Target, the PTS sugar transporter subunit IIB from Lactobacillales: MIKIRLICAMGMSTSMVVQKMREAADQLGLKADIAAQSETAFEEQGETVDLLLLGPQIGHLLAPLQERYRDAGFPIAVIDLMDYGMLNGEKILKDGLALIEEAK

Starting nanobody: QVQLVESGGGLVQAGGSLRLSCGASGTISRIILMGWYRQASGKQRELVASIYLDDSANYADSVKGRFTISRDNAKNTVYLQMNSLKPEDTAVYYCKAYRYRRRTVNDYWGQGTQVTVSS

Co-folded model of the target and the binder:
Amino acid sequence: MIKIRLICAMGMSTSMVVQKMREAADQLGLKADIAAQSETAFEEQGETVDLLLLGPQIGHLLAPLQERYRDAGFPIAVIDLMDYGMLNGEKILKDGLALIEEAK
Amino acid sequence: QVQLVESGGGLVQAGGSLRLSCGASGTISRIILMGWYRQASGKQRELVASIYLDDSANYADSVKGRFTISRDNAKNTVYLQMNSLKPEDTAVYYCKAYRYRRRTVNDYWGQGTQVTVSS
């Protein structure tokens, strides 16, 4: 099961993006655990994931988070602003799958 | 380019079995997910079964316990073993593959194979 976590600063759109990504995973026949969390909750859990995605509004956290998780082995990326705004869950998921495979 | 070729379709009586094969050729490296979809006349295409890189499989509820998806050691061919076939399983069955490259995943479809289950 692929585990993907999203961190977004604020988000009436966050739950919609997660829902669209889950719908896309179902259509692909992909077993995936996709959820949103606060940055604090993600850090406190210490849980390993396959991919961490950042909402475009917090793109400035990319570099600090990449440094913090340098040895963790999972990719971190910022969701494209257009894809996020259009709720393009399929594209976000497919781009994420490519990142996961490239990190292996 | 990835080319997908389905085979094994045909006419079978209810309660019977068929085995579908889907062979991938062309630029087949980095295929990460393969699956079978079906489309009955006048209906939307639906997922039947899929298999991921780690051999984990997912099935539509309507086929669980009757259909089994698998792949060969080369990971270039996927199979759908269809048992206890029902007239409701009559459809064109399509193979689909998802291939990653760079920062994206592309989908490829086969041309389909007809499965007809007579009562």
């Amino acid at each position: 099961m692929i585990k993907i976590r999203l961190i977004c600063a604020m988000g009436m759109s966050t739950s919609m993006v997660v829902q669209k990504m889950r719908e896309a995973a179902d259509q692909l026949g992909l077993k995936a655990d996709i959820a949103a969390q606060s940055e604090t909750a993600f850090e406190e859990q210490g849980e390993t994931v396959d991919l961490l995605l950042l909402g475009p509004q917090i793109g400035h956290l990319l570099a600090p988070l990449q440094e913090r998780y340098r040895d963790a082995g999972f990719p971190i990326a910022v969701i494209d602003l257009m894809d996020y705004g259009m709720l393009n869950g399929e594209k976000i998921l497919k781009d994420g799958l490519a990142l996961i495979e490239e990190a292996k | 380019q990835v080319q997908l070729v389905e085979s094994g379709g045909g006419l079978v009586q209810a309660g019977g079995s068929l085995r579908l094969s889907c062979g991938a050729s062309g630029t087949i490296s980095r295929i990460i997910l393969m699956g079978w979809y079906r489309q009955a006349s006048g209906k939307q295409r639906e997922l039947v079964a899929s298999i991921y890189l780690d051999d984990s499989a997912n099935y539509a509820d309507s086929v669980k316990g009757r259909f089994t998806i698998s792949r060969d050691n080369a990971k270039n061919t996927v199979y759908l073993q269809m048992n206890s076939l029902k007239p409701e399983d009559t459809a064109v069955y399509y193979c689909k593959a998802y291939r990653y490259r760079r920062r994206t995943v592309n989908d490829y479809w086969g041309q389909g194979t007809q499965v007809t289950v007579s009562s």

The site combines two parts of the target: a helix end and loop from D26 to K31, beside M1 and I2, and the C-terminal helix around K94 to E102. Residues are numbered sequentially along each chain, with no antibody numbering scheme. All structures and outcomes here come from computation, and no affinity has been measured. Each candidate carries substitutions in the nanobody and is compared with the working design, the best one up to that point.

What does T104E do in CDR3? The modelled interaction gets much weaker. The threonine only grazes target D95 and A98, and with glutamate the model finds no reliable binding arrangement. A negative charge near an acidic helix may be unwelcome.

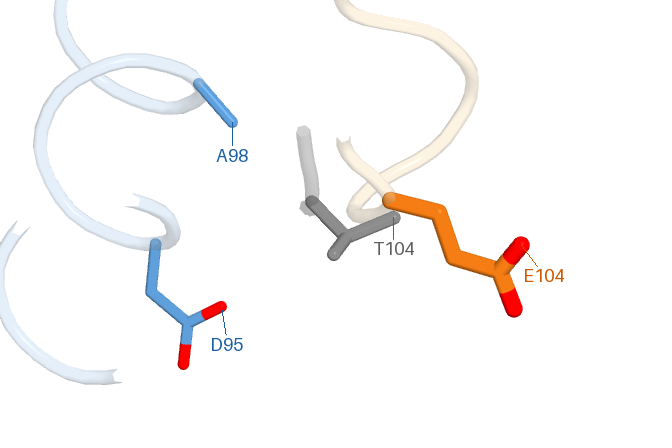
T104E beside target D95 and A98, with the old side chain gray, the new one orange and target residues blue. Each close-up shows one of several predicted models, with close polar atoms joined by dashes; only those that persist from model to model count as bonds in the text.

How does D107A, further along CDR3, fare? It is predicted to weaken binding sharply. The aspartate forms a salt bridge with target K94, though it also lies near the like-charged E90. Alanine removes the charge and leaves no dependable complex, suggesting that the attraction outweighs the repulsion.

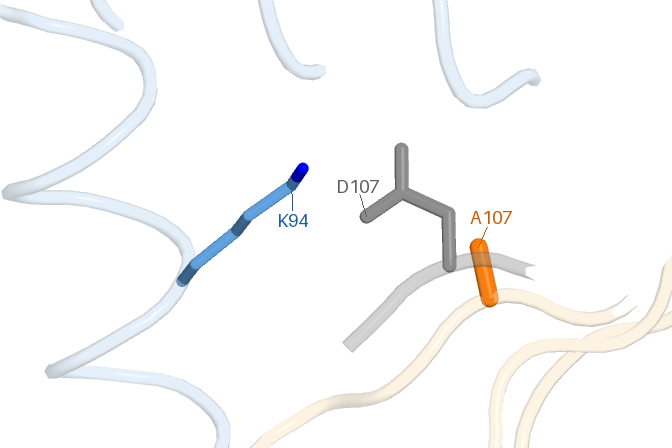
D107A with target K94.

What about L33Y in CDR1 together with R102S in CDR3? This candidate is far less likely to bind, by the model, and its placement is uncertain. Binder L33 rests against target L28, while binder R102 just brushes target E102. Tyrosine may crowd the leucine contact, or the lost positive charge may matter; the pair cannot tell us which.

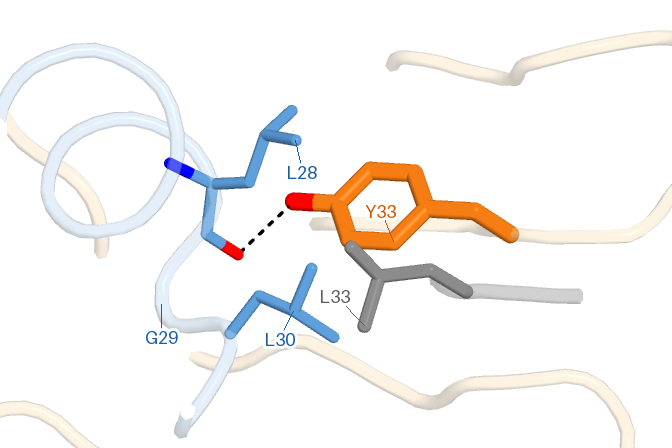
L33Y with target L28, G29 and L30.

What follows from Y100M and D107S, both in CDR3? Predicted binding is much worse, with no settled pose. Binder Y100 lays a broad ring across target A98, E101 and E102, which flexible methionine may not match. Serine also gives up the salt bridge to target K94, so either change could be responsible.

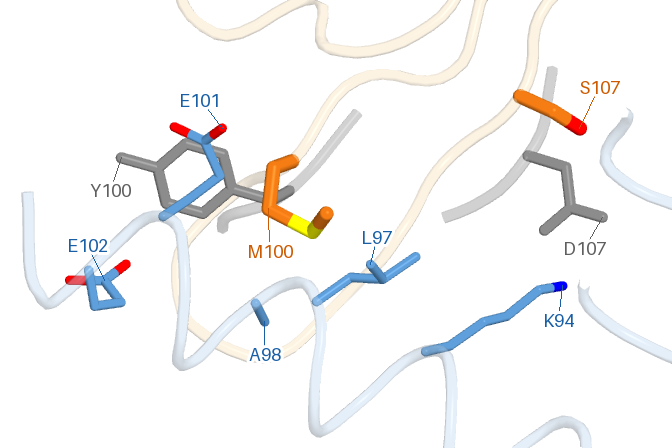
Y100M and D107S with target K94, L97, A98, E101 and E102.

How does the CDR3 pair Y98F and T104L compare? The modelled interaction weakens greatly. Binder Y98 lies against target L28 and K94, and phenylalanine keeps its ring but drops the hydroxyl. Leucine adds hydrophobic bulk near target D95 and A98. No trustworthy structure emerges to separate their effects.

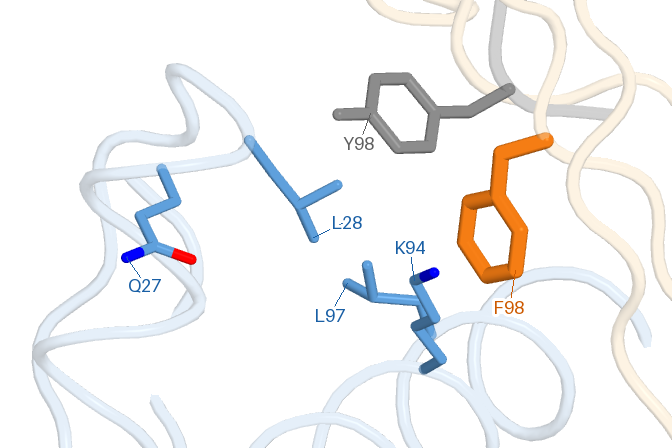
Y98F with target Q27, L28, K94 and L97.

What happens with Y100H and V105T in the same loop? By the model, binding becomes far less likely. Binder V105 sits against target K94 and A98, next to the stretch covered by binder Y100. Histidine shrinks the ring and threonine swaps a methyl for a hydroxyl. Poorer nonpolar cover of the helix is a plausible cause, though the complex is too uncertain to show it.

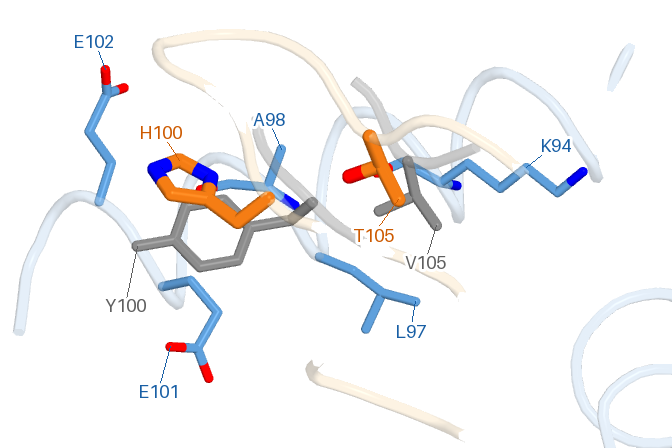
Y100H and V105T with target K94, L97, A98, E101 and E102.

And T104Y on its own? It is predicted to bind much worse. A large ring replaces the threonine, and the model cannot place the nanobody with confidence. The faint original contacts with target D95 and A98 do not explain so large an effect.

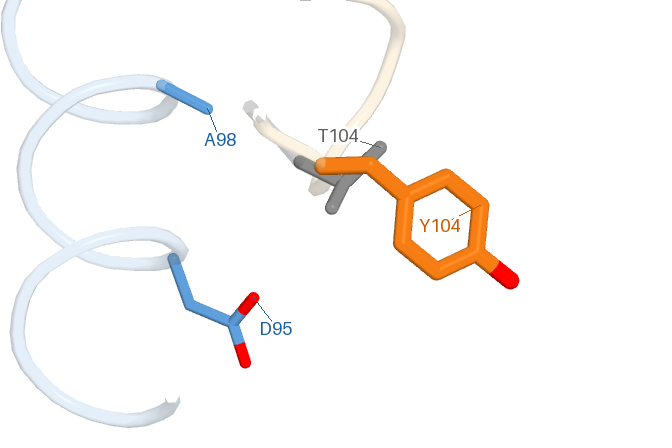
T104Y with target D95 and A98.

What does S56D do in CDR2? The modelled interaction gets stronger. Serine has no consistent partner, whereas aspartate hydrogen-bonds to the backbone of target M1 and forms a salt bridge with target K31. An acid seems well suited to this spot between the chain's N-terminus and a lysine. Elsewhere, binder R30 gains packing and a salt bridge with target E101, and binder N58 meets target G29. S56D joins the working design.

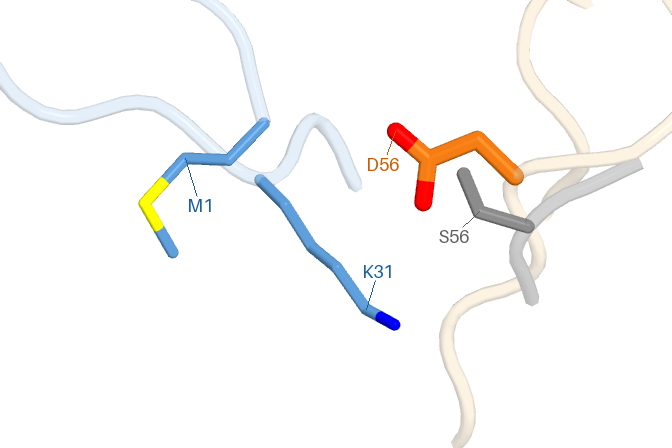
S56D with target M1 and K31.

What comes of adding A57S in CDR2 and V105H in CDR3? The pair is predicted to weaken binding severely, and yields no credible pose. Binder A57 hydrogen-bonds to target K31 through its backbone, which serine could also do. Binder V105 now nestles against target K94, L97 and A98, where a larger, polar histidine may fit poorly. Neither change is tested alone.

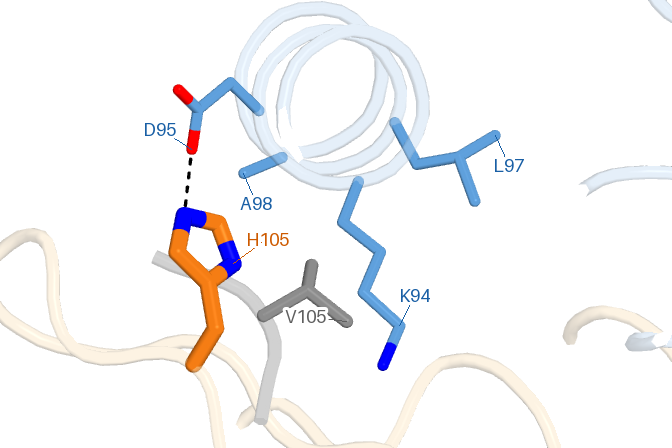
V105H with target K94, D95, L97 and A98.

How does T104G fare in CDR3? This candidate is much less likely to bind, by the model, and has no well-defined position on the target. It gives up only a glancing contact with target A98. Glycine might loosen the loop, but that is conjecture.

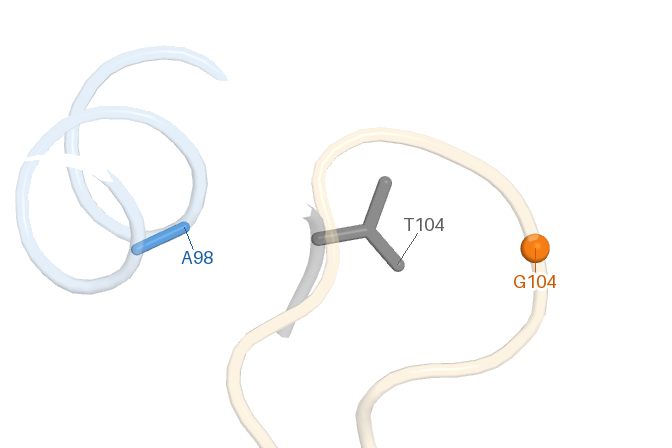
T104G laid onto the working design's pose, with target A98.

What is the effect of S50T in CDR2? The modelled interaction gets far weaker. Like serine, threonine sits against target G29 and hydrogen-bonds to its backbone, but contacts change elsewhere. Binder R30 loses target E101, and binder D56 loses its bond to target M1. Binder Y52, Y98 and R103 gain contacts with target E101, K94 and E102 respectively, evidently without compensating. The extra methyl may nudge the whole nanobody.

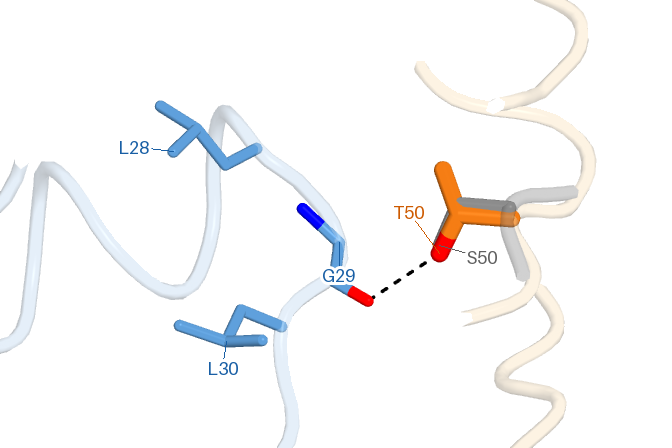
S50T with target L28, G29 and L30.

What about Y52F, also in CDR2? Binding is predicted to be much worse, and the arrangement becomes unreliable. The tyrosine ring lies against target I2 and L30, and phenylalanine lacks only its hydroxyl. Tyrosine hydrogen-bonds to target E101 in the starting design, so that group may matter, although the bond is not a steady feature of the working design.

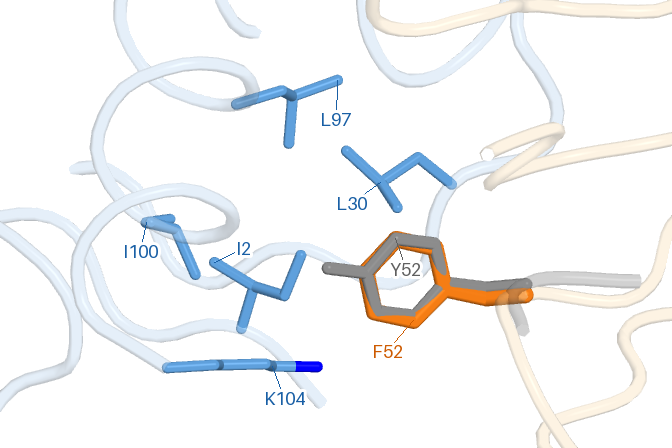
Y52F with target I2, L30, L97, I100 and K104.

Where does S50L lead? It is predicted to weaken binding greatly, leaving no convincing complex. Leucine is bulkier than serine and has no hydroxyl to offer the backbone of target G29. Taken with the threonine result, this suggests there is very little room against the glycine.

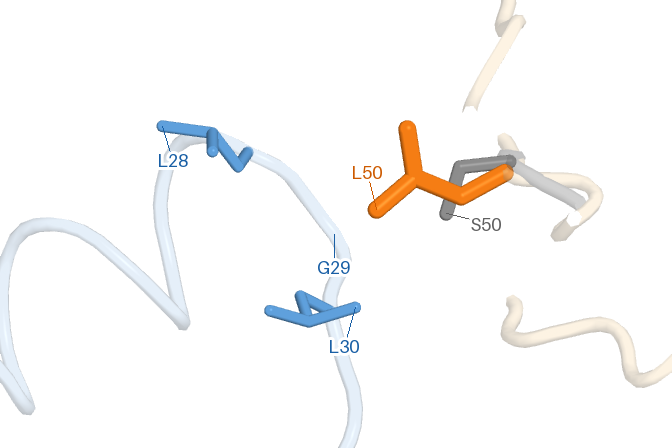
S50L laid onto the working design's pose, with target L28, G29 and L30.

What does I32R do in CDR1? The model makes binding far less likely. Isoleucine leans on target E101, and although arginine could in principle pair with that glutamate, no firm pose appears. The position may need compact hydrophobic packing more than a complementary charge.

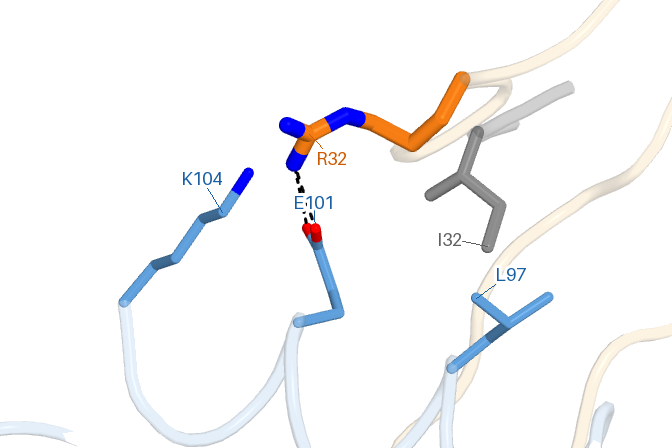
I32R with target L97, E101 and K104.

How does T104R compare in CDR3? It is predicted to strengthen binding. Arginine, like threonine, only skims target A98, so direct contacts do not explain the gain. Attraction to the acidic helix is possible: arginine is the only positive residue tried here, and the acidic and neutral replacements all fare badly, leucine as part of a pair. T104R is carried forward.

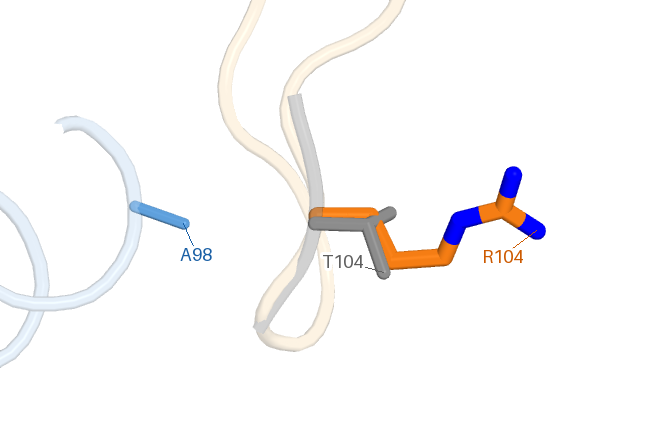
T104R with target A98.

What happens with A57I and N58V in CDR2? The candidate is predicted to bind better. Isoleucine retains alanine's backbone hydrogen bond to target K31. Valine packs against target G29 and K31, where asparagine's main contact is K31. Both new side chains are β-branched and might steady the strand against the target loop, but neither can be credited separately. Both are kept.

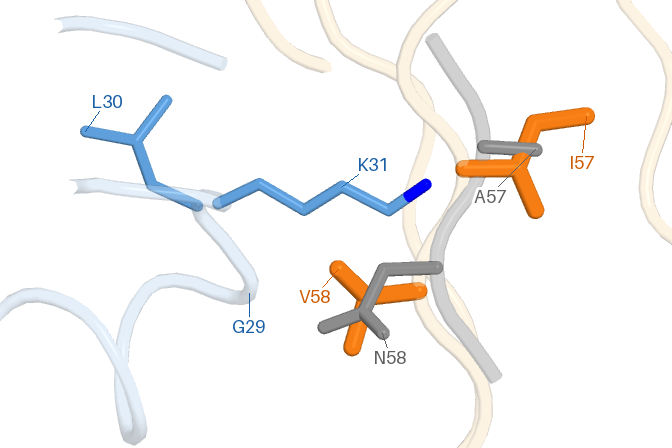
A57I and N58V with target G29, L30 and K31.

The best design overall carries S56D, A57I, N58V and T104R. It is predicted to bind far better than the starting nanobody, with a confidently modelled interface.

Final nanobody: QVQLVESGGGLVQAGGSLRLSCGASGTISRIILMGWYRQASGKQRELVASIYLDDDIVYADSVKGRFTISRDNAKNTVYLQMNSLKPEDTAVYYCKAYRYRRRRVNDYWGQGTQVTVSS

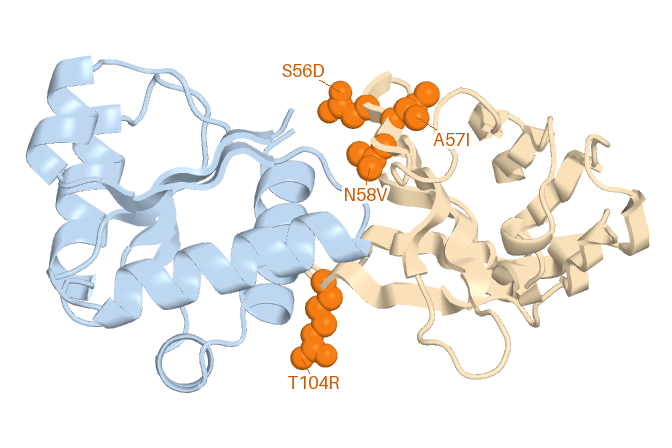
The final complex, with the target pale blue, the binder pale orange and side chains that differ from the start as orange spheres.

Along the target's Q27 to K31 stretch, the predictions favor a close fit with backbone hydrogen bonds. Binder Y37 bonds to target Q27, binder L33 and Y98 cover target L28, and binder L47 and a small serine at 50 meet target G29. CDR2 does best with tyrosine at 52 against target I2 and L30, aspartate at 56 near target M1, and the branched I57 and V58 pair beside target K31.

On the C-terminal helix, they favor packing from binder I32, Y100 and V105, bordered by matching charges. Binder D107 pairs with target K94, binder R30 with target E101, and binder R103 with target E102. Arginine is also preferred at binder position 104, despite making little contact.

The predictions argue against enlarging binder S50, removing the hydroxyl of Y52, neutralizing D107, putting arginine at 32, or placing glutamate, tyrosine or glycine at 104. The case for keeping binder L33, Y98, Y100 and V105 is less direct, since each is changed only alongside another residue.